Student: The target is an archaeal MIP18 family-like domain-containing protein.

Target sequence: MSEASSAIHRTVARTLRKRKDPHGKSITDPAVLKGVEIDDAGIVELWIRPSNPHCPCCLDDLIDLRGVLKKQRGILACHIEVVGIPQSDRWTAAVNE

Starting antibody Fv: VH: QVQLVQSGAEVKKPGASVKVSCKASGYTFTDYYIHWVRQAPGQGLEWMGYINANSGGTSYHQNFKDRVTMTRDTSISTAYMELSRLRSDDTAVYYCARDLSADDGNLGMDIWGQGTTVTVSS VL: DIVMSQSPSSLSASVGDRVTITCKSSQSLRSSGNGVNLVAWYQQKPGKSPKLLIYWLLIRASGVPDRFSGSGSGTDFTLTISSLQPEDFATYYCQQNLDGITFGQGTKLEIK

Predicted starting complex, target first:
């Protein structure tokens, strides 16, 4: 295991554990965070079920989260797959634009 | 390469003390916590405590609080665990392990030392 | 201490099998402030140091194959190996880190 990979994991964990969505729900809640993949090259993928599937503020928050992760040292790319809600494909497209 | 290398095996008598070293290499030592975990023969893992390598602050499990001291020397990237007033049931392999977290908690122990066997016999 | 009770204590399985190991905590591991389930899973082979597989319930550590996954909530947690490989025969431990750190007693996974 490379130190670069460990540092990416630490950075992702620090970012996520402090973060709450606009409704006060932690991003790390198992009802919200459905999956994480982090490869050695610094590609981060998250699977997220928004706490309120009808709220534009949750969509904007995910756009912001992706932006925050993308600017972190060692993270080359970030993809957020929105899951478990109606129109999740539209949300996923909007978040990753 | 990232590794933790521990000092060699120790044989001690009851009532003695042991000090195990854990030298880190391949990463910035002060960015991570160091845990100490022991494993008695044929048994599971038992957490003893941790040290913040940056500040030197420690947290010990209640069972070891009055007998264990964890320290570090940042100039040589080395953590130490000293266990005093040894008993025969302290016979175990003692591991140091790096935590992914540097600030407020155990995320997971991602790098482990090779272990140090401590045998306490009369 | 928060007690972590693993089941089964030992398990025999064949290469290619799907394996499930469970861990139950004596109290909820959900952090009241942020909802995080503070669970990790480790693999240990005889004579070797433990290896981190999963932390925060569901995040795979670097270099861990995607056949390993974690799940659960509250007090009930599961490590799943979707298709067992020859190198997966080992002892597995769960760990809580909500209040201090405690490990489960281990689950020995053996070849059938």
């Amino acid at each position: 295991m490379s130190e670069a990979s460990s540092a990416i994991h630490r950075t992702v964990a620090r970012t996520l554990r402090k973060r709450k969505d606009p409704h006060g729900k932690s991003i790390t809640d198992p009802a919200v965070l459905k999956g994480v993949e982090i490869d050695d090259a610094g590609i981060v993928e998250l699977w997220i079920r928004p706490s309120n599937p009808h709220c534009p503020c949750c969509l904007d928050d995910l756009i912001d989260l992706r932006g925050v992760l993308k600017k972190q040292r060692g993270i080359l790319a970030c993809h957020i797959e929105v899951v478990g809600i109606p129109q999740s494909d539209r949300w996923t497209a909007a978040v990753n634009e | 390469q990232v590794q933790l290398v521990q000092s060699g095996a120790e044989v001690k008598k009851p009532g003695a003390s042991v000090k195990v070293s854990c030298k880190a290499s391949g990463y910035t030592f002060t960015d991570y916590y160091i845990h100490w975990v022991r494993q008695a023969p044929g048994q599971g893992l038992e957490w003893m405590g941790y040290i913040n390598a940056n500040s030197g602050g420690t947290s010990y499990h209640q069972n070891f609080k009055d007998r264990v001291t964890m320290t570090r020397d940042t100039s040589i990237s080395t953590a130490y665990m000293e266990l005093s007033r040894l008993r025969s049931d302290d016979t175990a392999v003692y591991y140091c392990a790096r935590d992914l977290s540097a600030d407020d908690g155990n995320l997971g122990m991602d790098i482990w030392g090779q272990g140090t066997t401590v045998t306490v016999s009369s | 201490d928060i007690v972590m009770s693993q089941s089964p204590s030992s398990l025999s399985a064949s290469v290619g099998d799907r394996v499930t190991i469970t861990c139950k905590s004596s109290q909820s591991l959900r952090s009241s402030g942020n909802g995080v389930n503070l669970v990790a899973w480790y693999q240990q082979k005889p004579g070797k140091s433990p290896k981190l597989l999963i932390y925060w319930l569901l995040i795979r550590a670097s270099g861990v194959p995607d056949r390993f996954s974690g799940s659960g909530s509250g007090t009930d947690f599961t490590l799943t190996i979707s298709s067992l490989q020859p190198e997966d025969f080992a002892t597995y431990y769960c760990q809580q880190n909500l209040d201090g750190i405690t490990f489960g007693q281990g689950t020995k996974l053996e070849i059938k």

Tutor: Every structure and outcome we discuss is inferred by computation, not observed in an experiment.

Student: Numbering each chain sequentially, what do VL N34Q and VL A61L do?

Tutor: This variant ranks higher and becomes the template for further substitutions. In CDR-L1, VL Q34 gives up backbone hydrogen bonds to target S26 and T28 and rests against target R17. In CDR-L2, alanine only grazed target H9, whereas leucine reaches both H9 and M1. Neighbouring VL S62 gains hydrogen bonds to target H9 and the I38 backbone but loses one to D40, and VH D31 loses its bond to target R10. Better packing around the leucine may explain the gain, though neither substitution is tested alone.

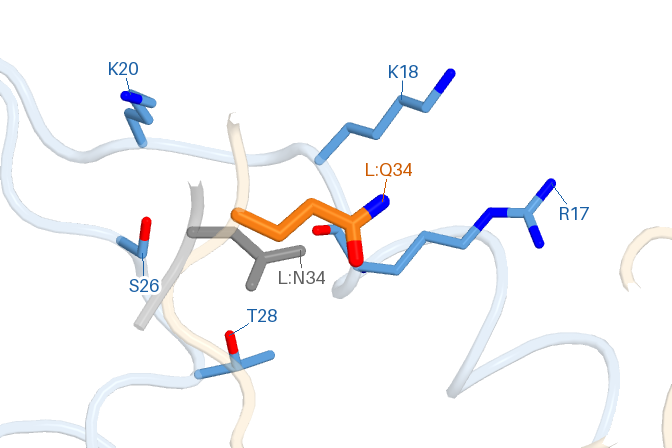
VL N34Q is shown near target R17, K20, S26 and T28, with the old side chain gray, the new one orange and target residues blue. Each close-up shows one of several predicted models, with close polar atoms joined by dashes; the text counts only contacts that most of the models share.

Student: What about VL L58M with VL R60L?

Tutor: The pair ranks lower, and the binder sits differently. VL residue 58 moves from brushing target L33 and G35 to lying against H9, V36 and I38. VL residue 60 trades its salt bridge with target E37 for contact with R17. Losing that charge pair may help to shift the pose.

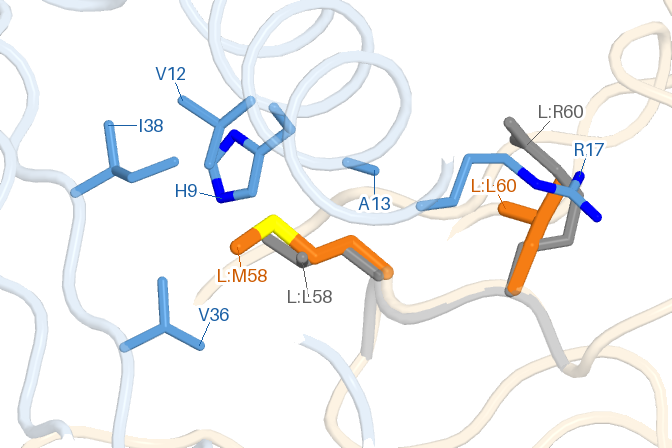
VL L58M and R60L appear near target H9, R17, V36 and I38, with the old binder laid onto the new pose.

Student: And VH D103L with VL Y55L?

Tutor: It ranks far lower, with no reliable placement on the target. In the template, VH D103 forms a salt bridge with target R14, while the framework residue VL Y55 lies against target H9 and hydrogen-bonds to it. Leucine can supply neither polar interaction, so either loss could matter.

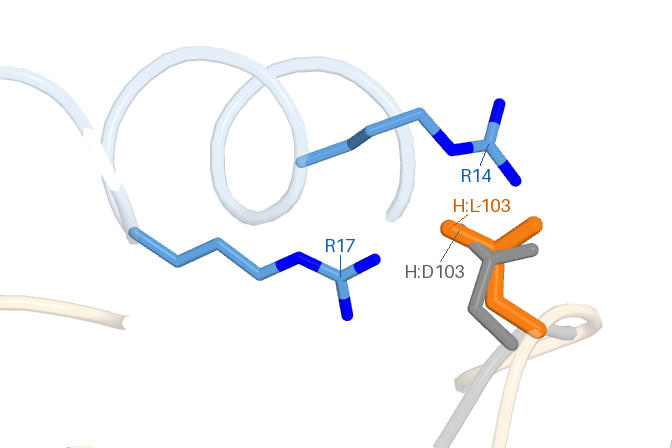
VH D103L is overlaid on the template's pose beside target R14 and R17.

Student: How does VH R98K fare?

Tutor: It ranks far lower, and the binding mode becomes uncertain. The arginine makes a salt bridge with target E3 and a hydrogen bond to S6. Lysine keeps the charge, which suggests that this site also needs arginine's reach and its branched set of hydrogen-bond donors.

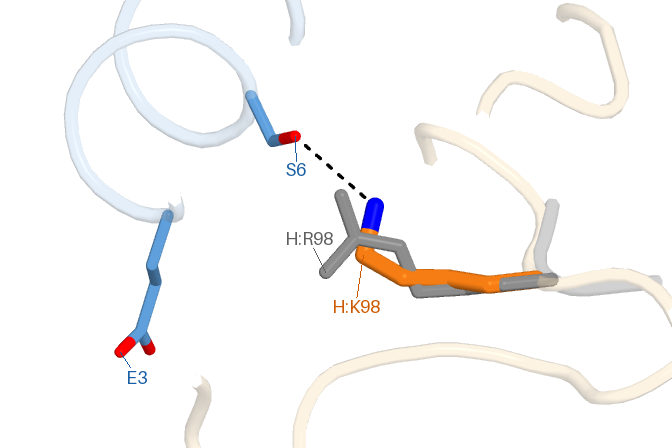
VH R98K is shown with target E3 and S6.

Student: What happens with VH L107Y, VL Y55Q and VL L61N?

Tutor: Together they rank far lower, leaving no dependable complex to inspect. In the template, VH L107 touches target A13, VL Y55 engages target H9, and VL L61 covers target M1 and H9. Tyrosine may crowd the helix, and the two amides offer less nonpolar surface, but these effects cannot be separated.

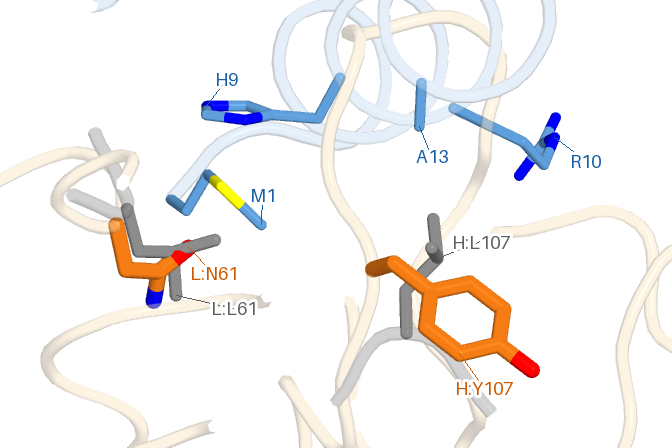
VH L107Y and VL L61N are overlaid on the template's pose near target M1, H9, R10 and A13.

Student: Suppose we combine VH A102Y, VL W56H and VL L58M.

Tutor: That variant ranks far lower and finds no convincing orientation. VH A102 and VL L58 make only light contact in the template, but VL W56 spans target A13, R17 and T28. Shrinking that broad ring is a plausible cause, as is adding tyrosine's bulk beside target R10 and R14.

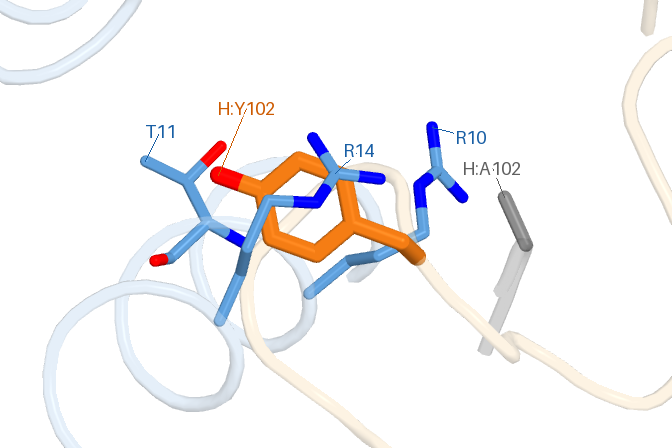
VH A102Y is overlaid on the template's pose beside target R10, T11 and R14.

Student: What does VL G35R do?

Tutor: On its own it ranks far lower, with the pose unresolved. The glycine skims target S26, T28, D29 and P30. There may be little room for a side chain here, or CDR-L1 may need a backbone shape that glycine adopts easily.

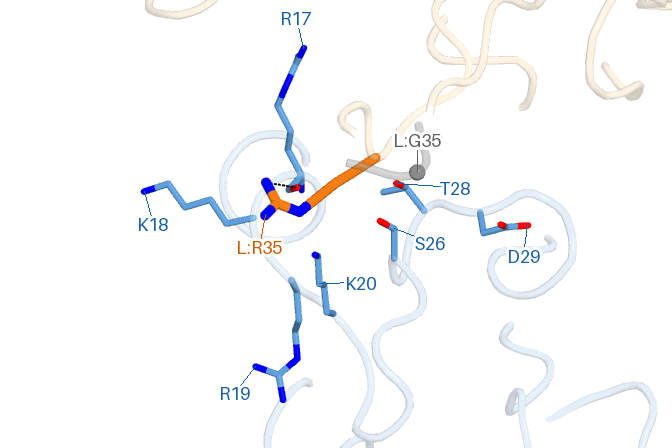
VL G35R is shown among target residues including K20, S26, T28 and D29.

Student: How about VH D103F, VL Q34H and VL L61W?

Tutor: This ranks far lower, and its contacts cannot be trusted. It removes the charge paired with target R14, alters the residue against target R17, and puts a large ring where leucine meets target M1 and H9. Lost charge and crowding could both contribute.

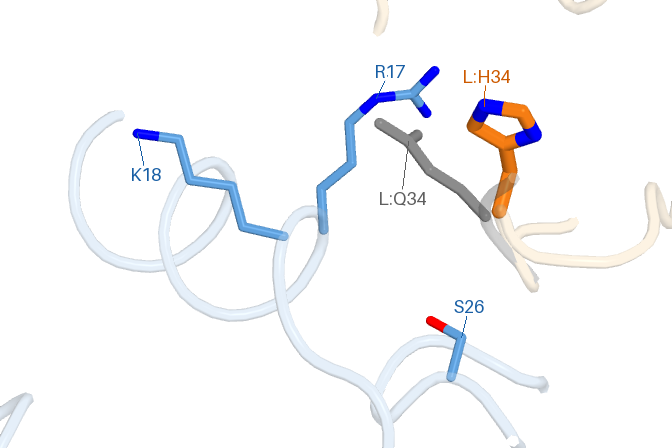
VL Q34H is shown near target R17, K18 and S26.

Student: And VL Q34R with VL L61A?

Tutor: The variant ranks far lower, without a well-defined complex. Where glutamine lay against target R17, arginine would bring a positive charge close to target R17, K18 and K20. Alanine also gives up leucine's reach toward target M1 and H9, so repulsion and lost packing are both possible.

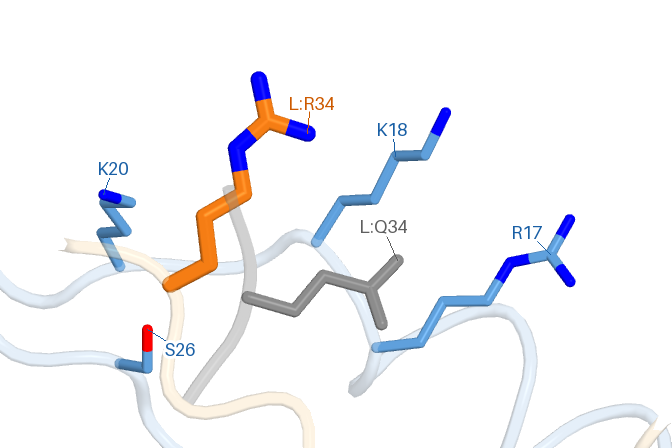
VL Q34R is overlaid on the template's pose near target R17, K18, K20 and S26.

Student: What comes of VH D110L, VL Y55F and VL I59M?

Tutor: They rank far lower, and the binder's position is unclear. In the template, VH D110 touches target M1 and hydrogen-bonds to S6, VL Y55 hydrogen-bonds to target H9, and VL I59 sits against target V36. The new side chains can make neither bond, and methionine changes the shape presented to V36. No single culprit can be named.

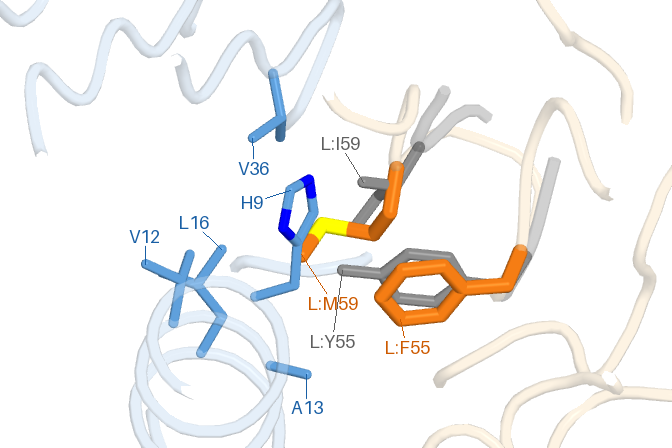
VL I59M and Y55F appear with target H9, V12, A13, L16 and V36.

Student: What if VH R98K comes with VH L100E?

Tutor: That ranks far lower, with no credible pose. The lysine alone already has this effect, so we learn little about the glutamate. It places a charge where leucine lay against target S6 and H9, and it provides no rescue.

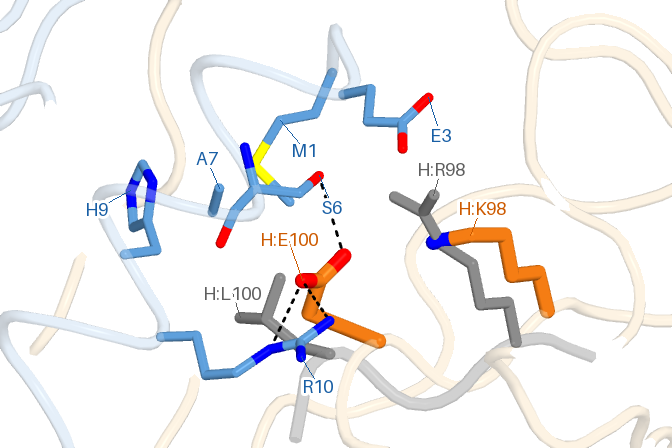
VH L100E and R98K appear near target E3, S6, H9 and R10.

Student: What is the effect of VL S31R?

Tutor: It ranks lower. Neither serine nor arginine keeps a consistent contact with the target, so the contacts do not explain the drop.

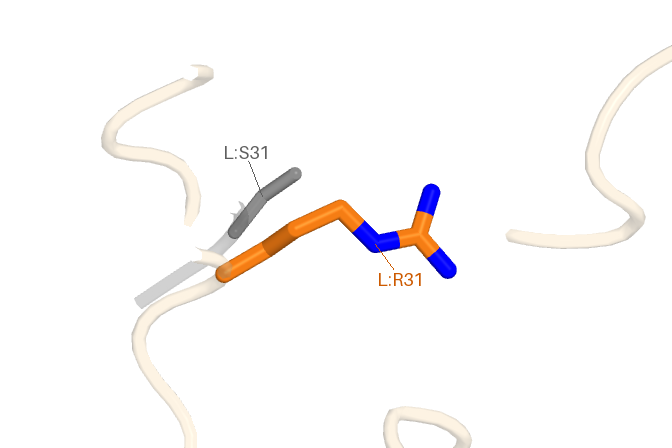
VL S31R is shown with no target residue close enough to draw.

Student: And VH D110K together with VL G35R?

Tutor: The combination ranks far lower and cannot be placed reliably. VL G35R is enough to do that by itself. Reversing the charge of VH D110 could also disturb its contacts with target M1 and S6, but any added cost is hidden.

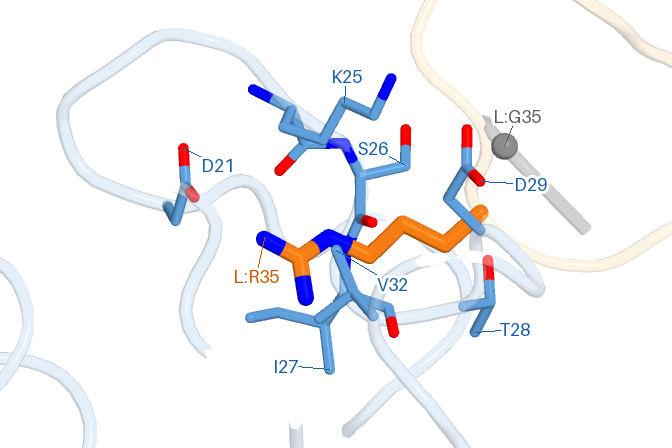
VL G35R is overlaid on the template's pose near target S26, I27, T28 and D29.

Student: How do VL G33D, VL Q34N and VL L58F fare?

Tutor: This variant ranks far higher and is the new template. VL residue 34 returns to asparagine, replacing simple contact against target R17 with a hydrogen bond to that residue's backbone. Its own backbone also bonds to target T28 and the D29 backbone. VL F58 settles against target L33 and G35, which leucine only grazed. VL D33 stays peripheral, brushing target K20 as glycine did, and now S26.

Meanwhile, VL L57 loses contact with target P30, and VL S62 loses a hydrogen bond to target S5. The new loop bonds and fuller aromatic packing probably outweigh those losses, although the credit cannot be divided.

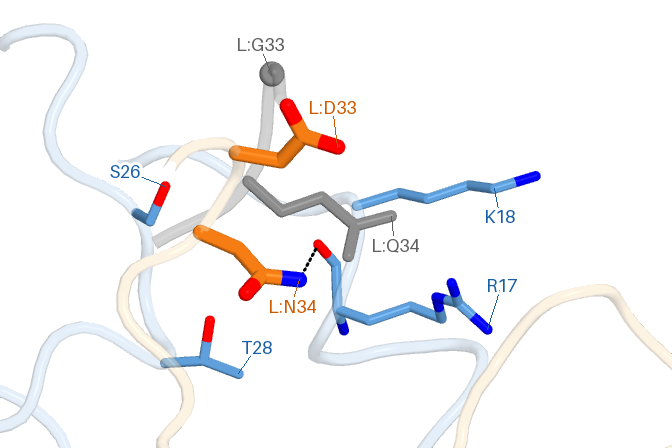
VL Q34N and G33D appear with target R17, K18, S26 and T28.

Student: What about VL I59L with VL L61F?

Tutor: It ranks far lower. Both positions keep their partners, target V36 for VL residue 59 and target M1 and H9 for VL residue 61. However, VL S62 swaps its hydrogen bond to the target I38 backbone for one to D40, and VH I111 gains contact with target M1. The altered shapes may seat CDR-L2 less well, though such modest contact changes hardly explain so large a fall.

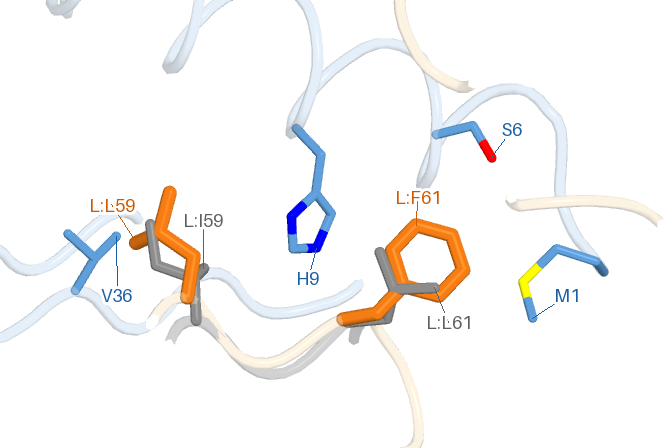
VL L61F and I59L appear with target M1, S6, H9 and V36.

Student: What does VH N106P do?

Tutor: It ranks higher, so the proline joins the template. Neither residue has a persistent target contact, but nearby VH D104 gains a backbone hydrogen bond to target R17. Proline restricts backbone rotation and may hold CDR-H3 in a shape that suits that bond.

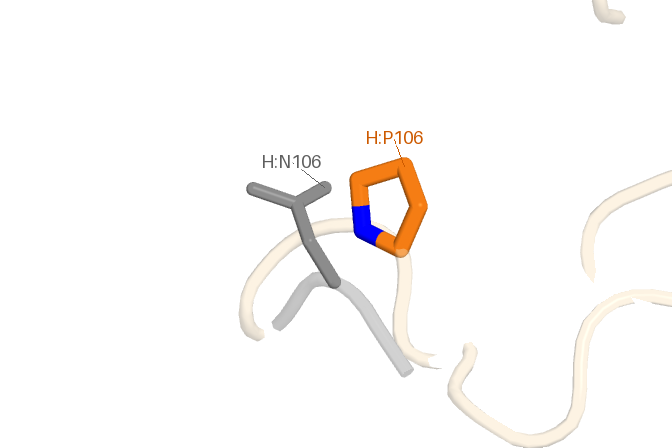
VH N106P is shown with no target residue close enough to draw.

Student: And VH D103N?

Tutor: This one ranks lower. The salt bridge with target R14 disappears, and asparagine finds no lasting contact in its place. Since the two side chains are similar in size, the negative charge seems to be what counts.

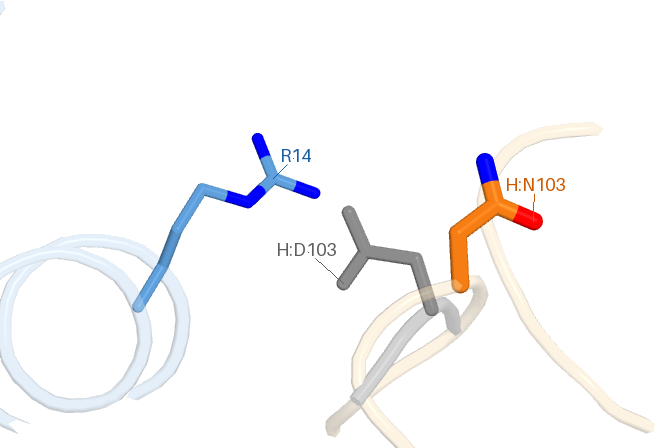
VH D103N is shown beside target R14.

Student: How does VL Y55S compare?

Tutor: It ranks far lower. Serine still hydrogen-bonds to target H9 but lacks the ring that lay against it. VH L107 also loses target A13, and VL F58 loses target L33 and G35. New contacts from VL L57, I59 and S62 to target L33, H9 and D40, respectively, do not compensate. The tyrosine appears to support the surrounding interface, consistent with the low ranks of all the combinations that replace it.

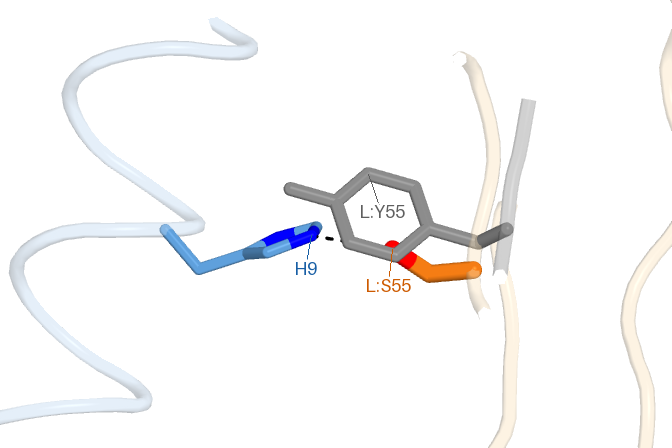
VL Y55S is shown beside target H9.

Student: Which design ranks highest overall?

Tutor: The template carrying VH N106P and VL G33D, L58F and A61L, with VL N34 restored. It ranks far higher than the start, and its interface is predicted with confidence.

Its sequence: VH: QVQLVQSGAEVKKPGASVKVSCKASGYTFTDYYIHWVRQAPGQGLEWMGYINANSGGTSYHQNFKDRVTMTRDTSISTAYMELSRLRSDDTAVYYCARDLSADDGPLGMDIWGQGTTVTVSS VL: DIVMSQSPSSLSASVGDRVTITCKSSQSLRSSDNGVNLVAWYQQKPGKSPKLLIYWLFIRLSGVPDRFSGSGSGTDFTLTISSLQPEDFATYYCQQNLDGITFGQGTKLEIK

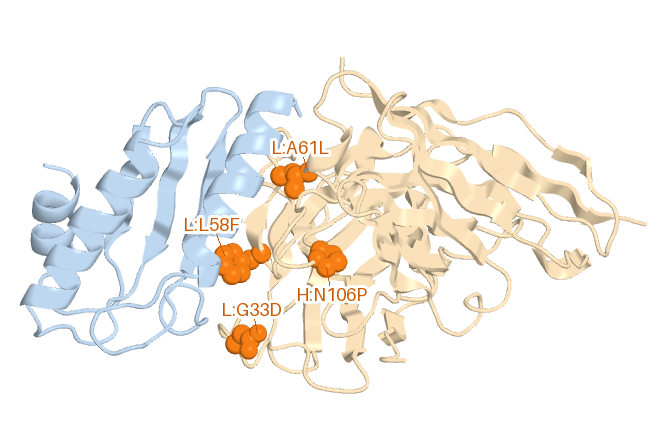
The whole final complex is shown with the target pale blue, the binder pale orange and side chains that differ from the start as orange spheres.

Student: So what does this target want from a binder?

Tutor: Along the target's first helix, the predictions favor matched charges: arginine at VH 98 for target E3 and aspartate at VH 103 for target R14, each supported by a single substitution. The modelled complex also pairs VH D104 with target K18, VL R30 with target D29 and VL R60 with target E37, while VH D110 hydrogen-bonds to target S6.

They also favor closely fitted aromatic and aliphatic side chains: VL Y55 against target H9, VL W56 across target A13, R17 and T28, VL F58 over target L33 and G35, VL I59 against target V36, and VL L61 beside target M1. Of these, only the tyrosine is tested alone. For the loops, they favor VL N34 bonding to the target backbone, glycine at VL 35 and proline at VH 106.

They disfavor adding arginine at VL 31, 34 or 35, removing the salt bridges to target E3, R14 or E37, and combinations that put an aromatic ring at VL 61. Even conservative substitutions, such as lysine at VH 98 or asparagine at VH 103, are predicted to weaken binding.